# Mutating an antibody Fv against an Arcicella lipocalin-like protein

The target is a lipocalin-like protein from Arcicella, and the sequence used may be a single domain of it.

Target sequence: MTRTKLLIILILSLGIFSCAKDSSTDPAVNKTEAIKSTEWVVDGFTTADNTPIDPALFAGDAKFINQLTYIFENTGTVRSYDKISKQPAAYGTWGLSESDTKLDINIQGFKGTFGVIELSKQKMILRNNIKYNNTEIPVNMVFLPLK

The site of interest spans a helical stretch, several β-strands and their neighbouring loops, and mixes hydrophobic, polar and charged side chains. The binder is an antibody Fv, with residues numbered sequentially along each chain.

Starting Fv: VH: DVQLQESGPSLVKPSQTLSLTCSVTGDSVTKDLYSWIRKFPGNRLEYMGYVLNDDLINYNPSLKSRISITRDTSKNQYYLDLNSVTTEDTATYYCANWDFDYWGQGTLVTVSA VL: DIVLTQSPATLSVTPGNSVSLSCRASQSVNFYLHWYQQKSHESPRLLIKFFDVLESGIPSRFSGSGSGTDFTLSINSVETEDFGMYFCQQNYAGTYTFGGGTKLEIK

All structures and binding effects described here come from computation, not from experiment. Each step mutates the running best and is compared with it. At first this is the starting Fv, which has no reliably predicted position on the target.

## Step 1: light-chain Y32E

With Y32E in CDR-L1, the design ranks lower. An aromatic ring gives way to a negative charge, but neither version docks convincingly, so no particular contact accounts for the drop. Light-chain Tyr32 stays.

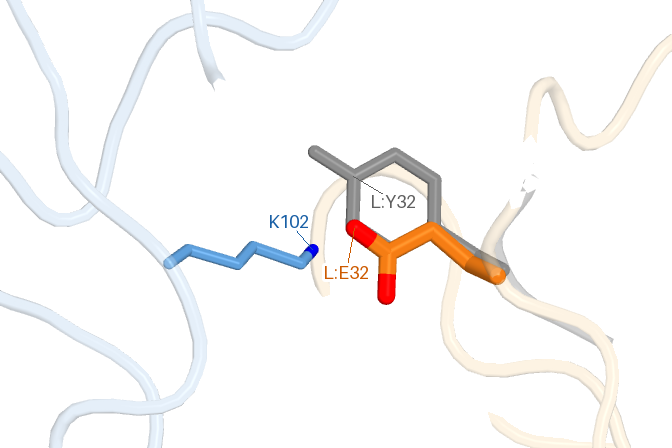
Light-chain Y32E near target Lys102, with the old binder laid onto the new pose; in close-ups the old side chain is gray, the new one orange and target residues blue. Dashes in these pictures mark polar contacts in a single prediction; some don't hold up in repeat predictions, and the text doesn't count them.

## Step 2: light-chain F31L

F31L, also in CDR-L1, leaves the ranking about where it was. Leucine keeps the position hydrophobic while removing the ring. The binding mode remains uncertain, and the mutation is not carried forward.

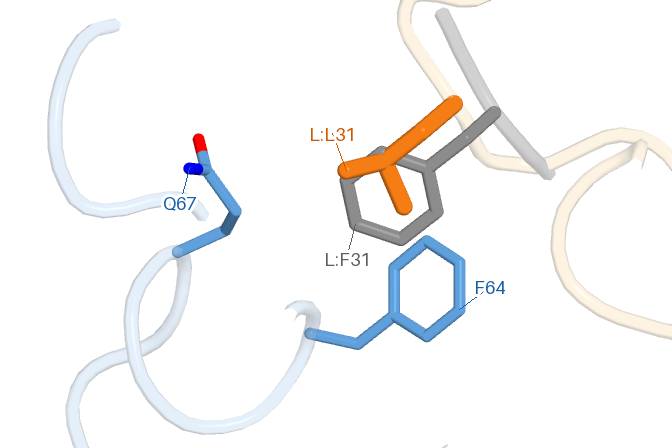
Light-chain F31L with target Phe64 and Gln67.

## Step 3: light-chain F31L/G94A

Combining F31L with G94A in CDR-L3 gives a design that ranks lower. Since F31L alone made little difference, suspicion falls on the alanine or on the pairing. There is no dependable pose to show why, and both are dropped.

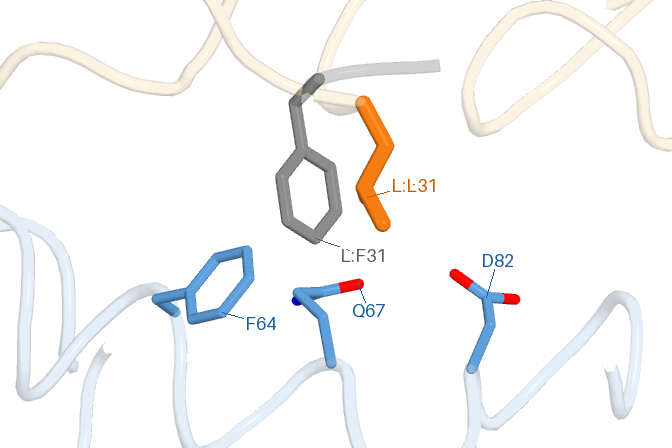
Light-chain F31L with target Phe64, Gln67 and Asp82.

## Step 4: light-chain Y32S

The Y32S variant ranks lower, and its placement is still unresolved. Both a charged and a small neutral replacement have now fared worse than light-chain Tyr32, which suggests that the large ring is useful. The starting Fv remains the running best.

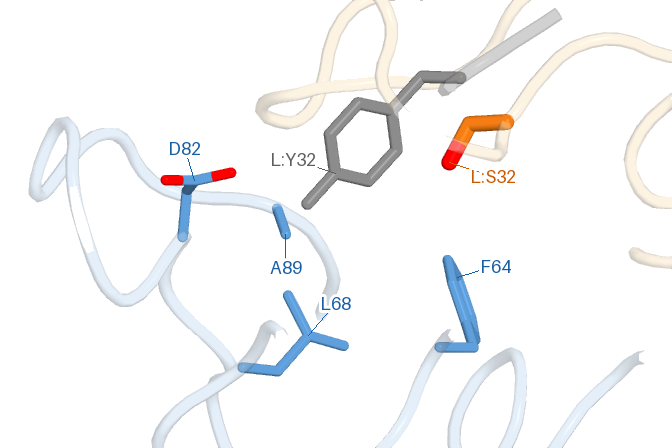
Light-chain Y32S with target Phe64, Leu68, Asp82 and Ala89.

## Step 5: light-chain D52S

D52S in CDR-L2 ranks higher and becomes the running best. The Fv now takes a defined position, with light-chain Ser52 just brushing target Phe64. So light a contact hardly explains the gain. More plausibly, a small neutral residue is easier to accommodate beside that hydrophobic ring than a carboxylate, which is costly to strip of water.

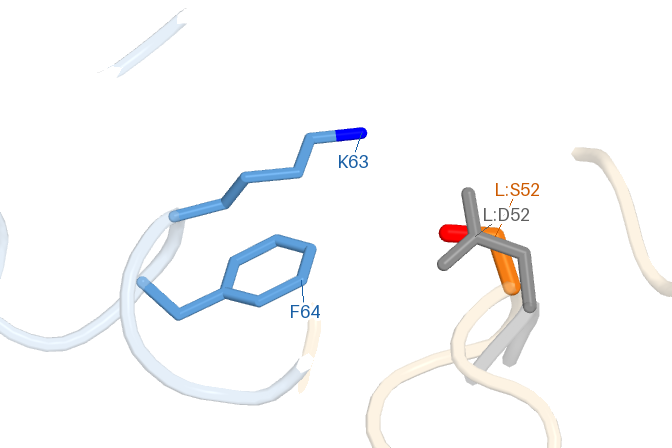
Light-chain D52S with target Lys63 and Phe64.

## Step 6: heavy-chain W98R

Placing arginine at this CDR-H3 position, W98R, makes the design rank far lower. Heavy-chain Trp98 packs against target Ala90 and Ile107, whereas with arginine the model no longer settles on a pose. A long, charged side chain probably suits this nonpolar patch poorly, and the mutation is discarded.

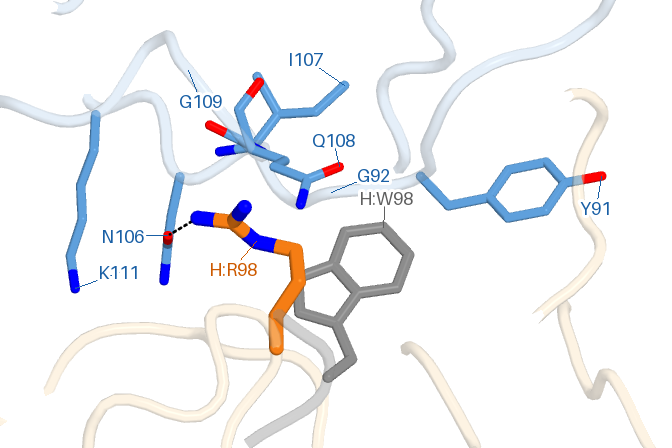
Heavy-chain W98R with target Tyr91, Gly92, Asn106, Ile107, Gln108, Gly109 and Lys111.

## Step 7: heavy-chain W98V

W98V ranks far higher and is carried forward. Heavy-chain Val98 gives up the tryptophan's packing on target Ala90 and Ile107 and only grazes target Tyr91. Elsewhere, light-chain Asn91 gains a hydrogen bond to the backbone of target Ala89.

A compact nonpolar residue may let the neighbouring loops seat better than either tryptophan or arginine allows. A side chain can thus make good contacts and still not be the best choice for the whole interface.

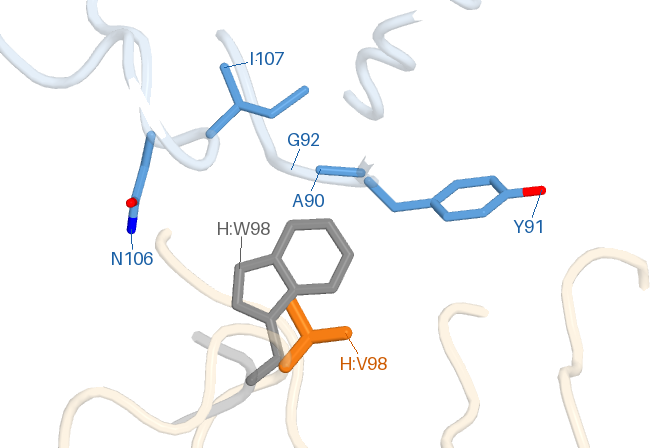
Heavy-chain W98V with target Ala90, Tyr91, Gly92, Asn106 and Ile107.

## Step 8: light-chain N91R

After N91R in CDR-L3, the design ranks far lower. Light-chain Asn91 hydrogen-bonds to target Gln108 and the backbone of target Ala89, while arginine makes only glancing contact with them. Light-chain Phe51 also loses its packing on target Phe64, and light-chain Gly94 its backbone hydrogen bond to target Pro88. These wider losses suggest that arginine is too long for a space the short amide fits. Asparagine stays.

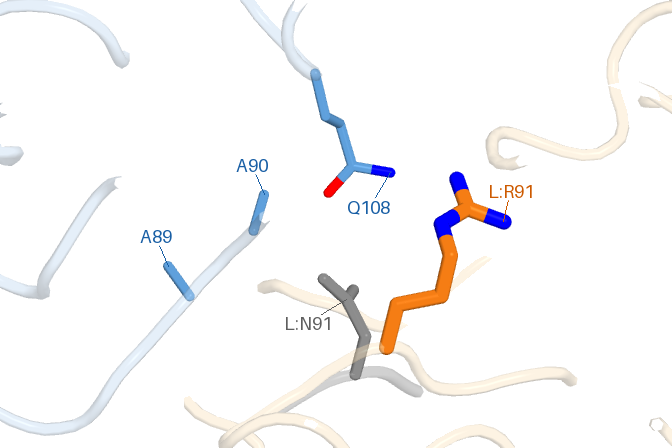
Light-chain N91R with target Ala89, Ala90 and Gln108.

## Step 9: heavy-chain D32F/light-chain F31Y

This pair ranks far lower and is set aside. In CDR-H1, heavy-chain Asp32 hydrogen-bonds to target Asn106, but phenylalanine can only pack against it. Light-chain Phe31 lies against target Phe64, Gln67 and Leu68, and tyrosine lets go of Leu68. Either the lost hydrogen bond or a hydroxyl added near a hydrophobic patch could be responsible, and the pair cannot separate them.

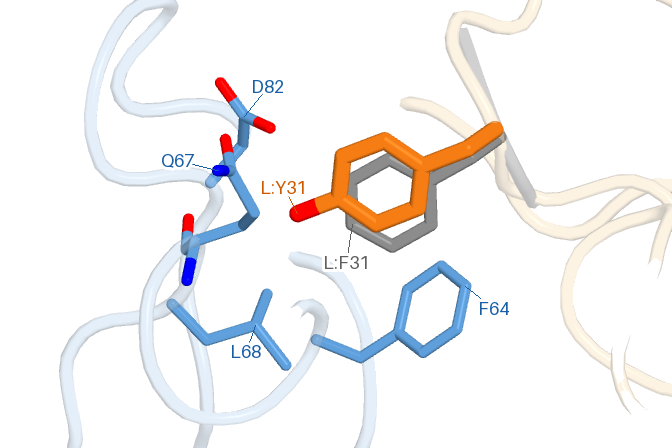
Light-chain F31Y with target Phe64, Gln67, Leu68 and Asp82.

## Step 10: heavy-chain D32K/light-chain V53I

Together, D32K and V53I rank far lower, and neither is kept. The pose becomes uncertain. Lysine reverses the charge of the residue that bonded to target Asn106, while isoleucine enlarges light-chain Val53, which rested on target Gly60 and Phe64. Replacing heavy-chain Asp32 is common to this step and the previous one, which hints at its value without isolating it.

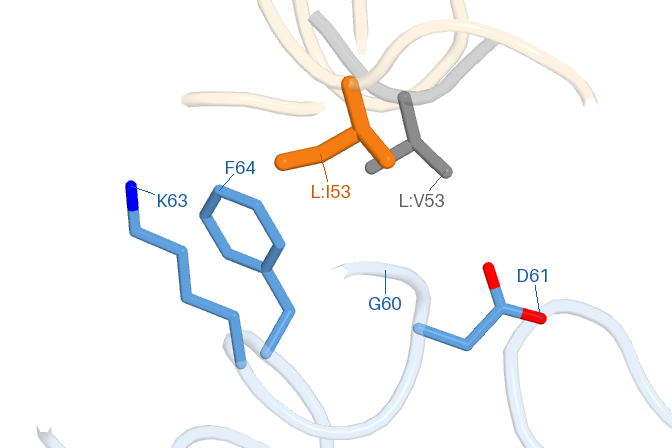
Light-chain V53I with target Gly60, Asp61, Lys63 and Phe64.

## Step 11: heavy-chain Y50Q

The ranking is essentially unchanged by Y50Q in CDR-H2. Heavy-chain Tyr50 packs against target Tyr91, which glutamine scarcely reaches. Meanwhile, light-chain Tyr92 gains packing on target Asp82, perhaps offsetting the loss. The running best keeps its tyrosine.

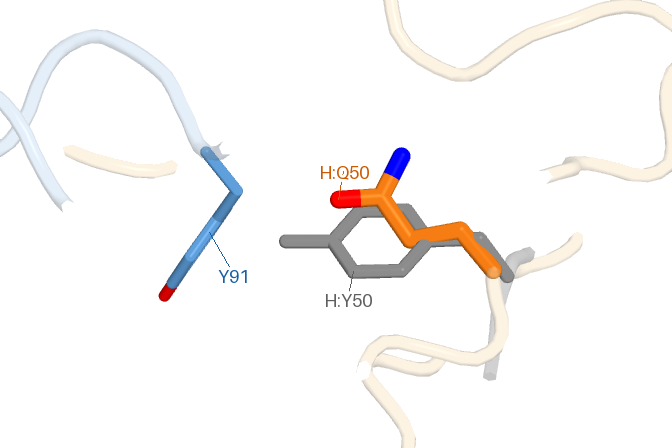
Heavy-chain Y50Q with target Tyr91.

## Step 12: light-chain L33F/G94M

The L33F/G94M design ranks higher, and both mutations join the running best. Light-chain position 33 makes no lasting target contact as either leucine or phenylalanine. Light-chain Met94 trades the glycine's backbone hydrogen bond with target Pro88 for packing along target Pro88, Ala89, Ala90 and Tyr91.

Other contacts go too: heavy-chain Leu33 leaves target Gly92, light-chain Asn91 loses its bond to target Ala89, and light-chain Tyr92 its bond to target Ser85. Methionine's long, flexible side chain may repay these losses by covering a nonpolar stretch that glycine or alanine could not span. Still, an indirect contribution from L33F cannot be excluded.

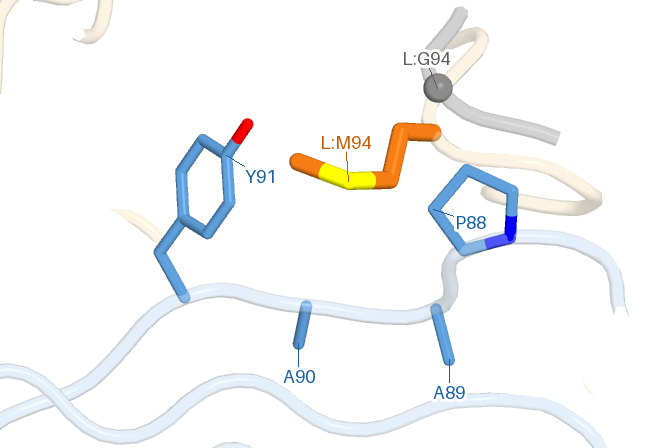
Light-chain G94M with target Pro88, Ala89, Ala90 and Tyr91.

## Step 13: heavy-chain K31N/D99H

With K31N/D99H, the design ranks far lower and can no longer be placed reliably. In the running best, heavy-chain Lys31 hydrogen-bonds through its backbone to target Thr93 and Asn106. Heavy-chain Asp99 packs against target Gln108 and forms a salt bridge with target Lys111. Asparagine could in principle keep the backbone bonds, but histidine cannot supply the negative charge. D99H is therefore the likelier cause, though it is not tested alone. Both are rejected.

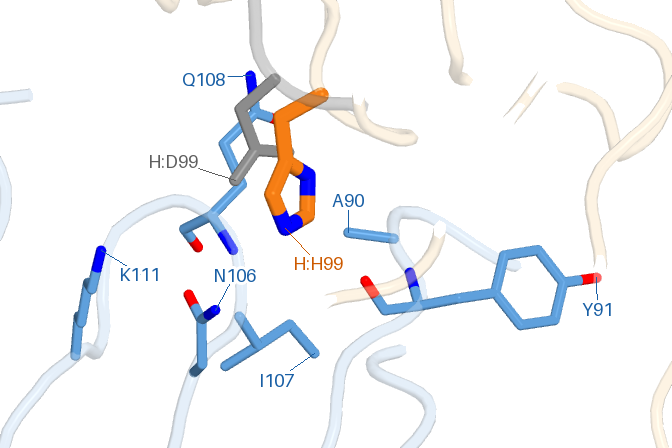
Heavy-chain D99H with target Ala90, Tyr91, Asn106, Ile107, Gln108 and Lys111.

## Step 14: light-chain A93W

A93W in CDR-L3 ranks lower and is not adopted. Tryptophan packs against target Gln87, as alanine already does, while light-chain Tyr32 loses its packing on target Leu68 and Asp82. The added bulk appears to disturb the neighbouring loop without finding a new partner.

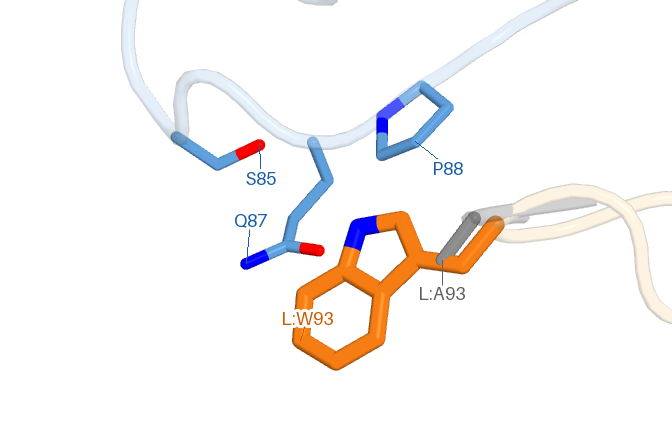
Light-chain A93W with target Ser85, Gln87 and Pro88.

## The resulting design

The best design overall comes from step 12 and carries heavy-chain W98V and light-chain L33F/D52S/G94M. It ranks far higher than the starting Fv, and its interface is predicted with confidence.

Final Fv: VH: DVQLQESGPSLVKPSQTLSLTCSVTGDSVTKDLYSWIRKFPGNRLEYMGYVLNDDLINYNPSLKSRISITRDTSKNQYYLDLNSVTTEDTATYYCANVDFDYWGQGTLVTVSA VL: DIVLTQSPATLSVTPGNSVSLSCRASQSVNFYFHWYQQKSHESPRLLIKFFSVLESGIPSRFSGSGSGTDFTLSINSVETEDFGMYFCQQNYAMTYTFGGGTKLEIK

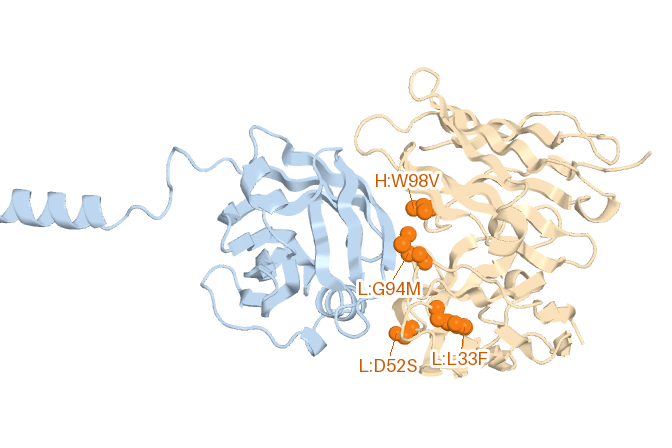
The whole final complex, with the target pale blue, the binder pale orange and the side chains that differ from the start as orange spheres.

## What this target wants from a binder

The predictions favor hydrophobic cover on two patches. Around target Phe64, light-chain Phe31, Phe50, Phe51 and Val53 supply it, with Tyr32 reaching target Leu68 and a small, neutral Ser52 nearby. Target Tyr91 is met by heavy-chain Leu33, Tyr50, Leu52 and Leu56, although glutamine is tolerated at position 50. Light-chain Met94 extends this cover back to target Pro88.

The modelled polar contacts call for matched partners. Acidic heavy-chain Asp99 and Asp101 pair with target Lys111, and the backbone of heavy-chain Lys31 bonds to target Thr93 and Asn106. Light-chain Asn30 and Tyr32 hydrogen-bond to target Asp82, and light-chain His34 and Asn91 to target Gln108.

The predictions also favor compact residues at heavy-chain 98 and light-chain 91 and 93. They argue against arginine at the first two, tryptophan at the third, and replacing light-chain Tyr32 with glutamate or serine. Keeping heavy-chain Asp32 and Asp99 looks prudent, though that evidence comes only from paired mutations.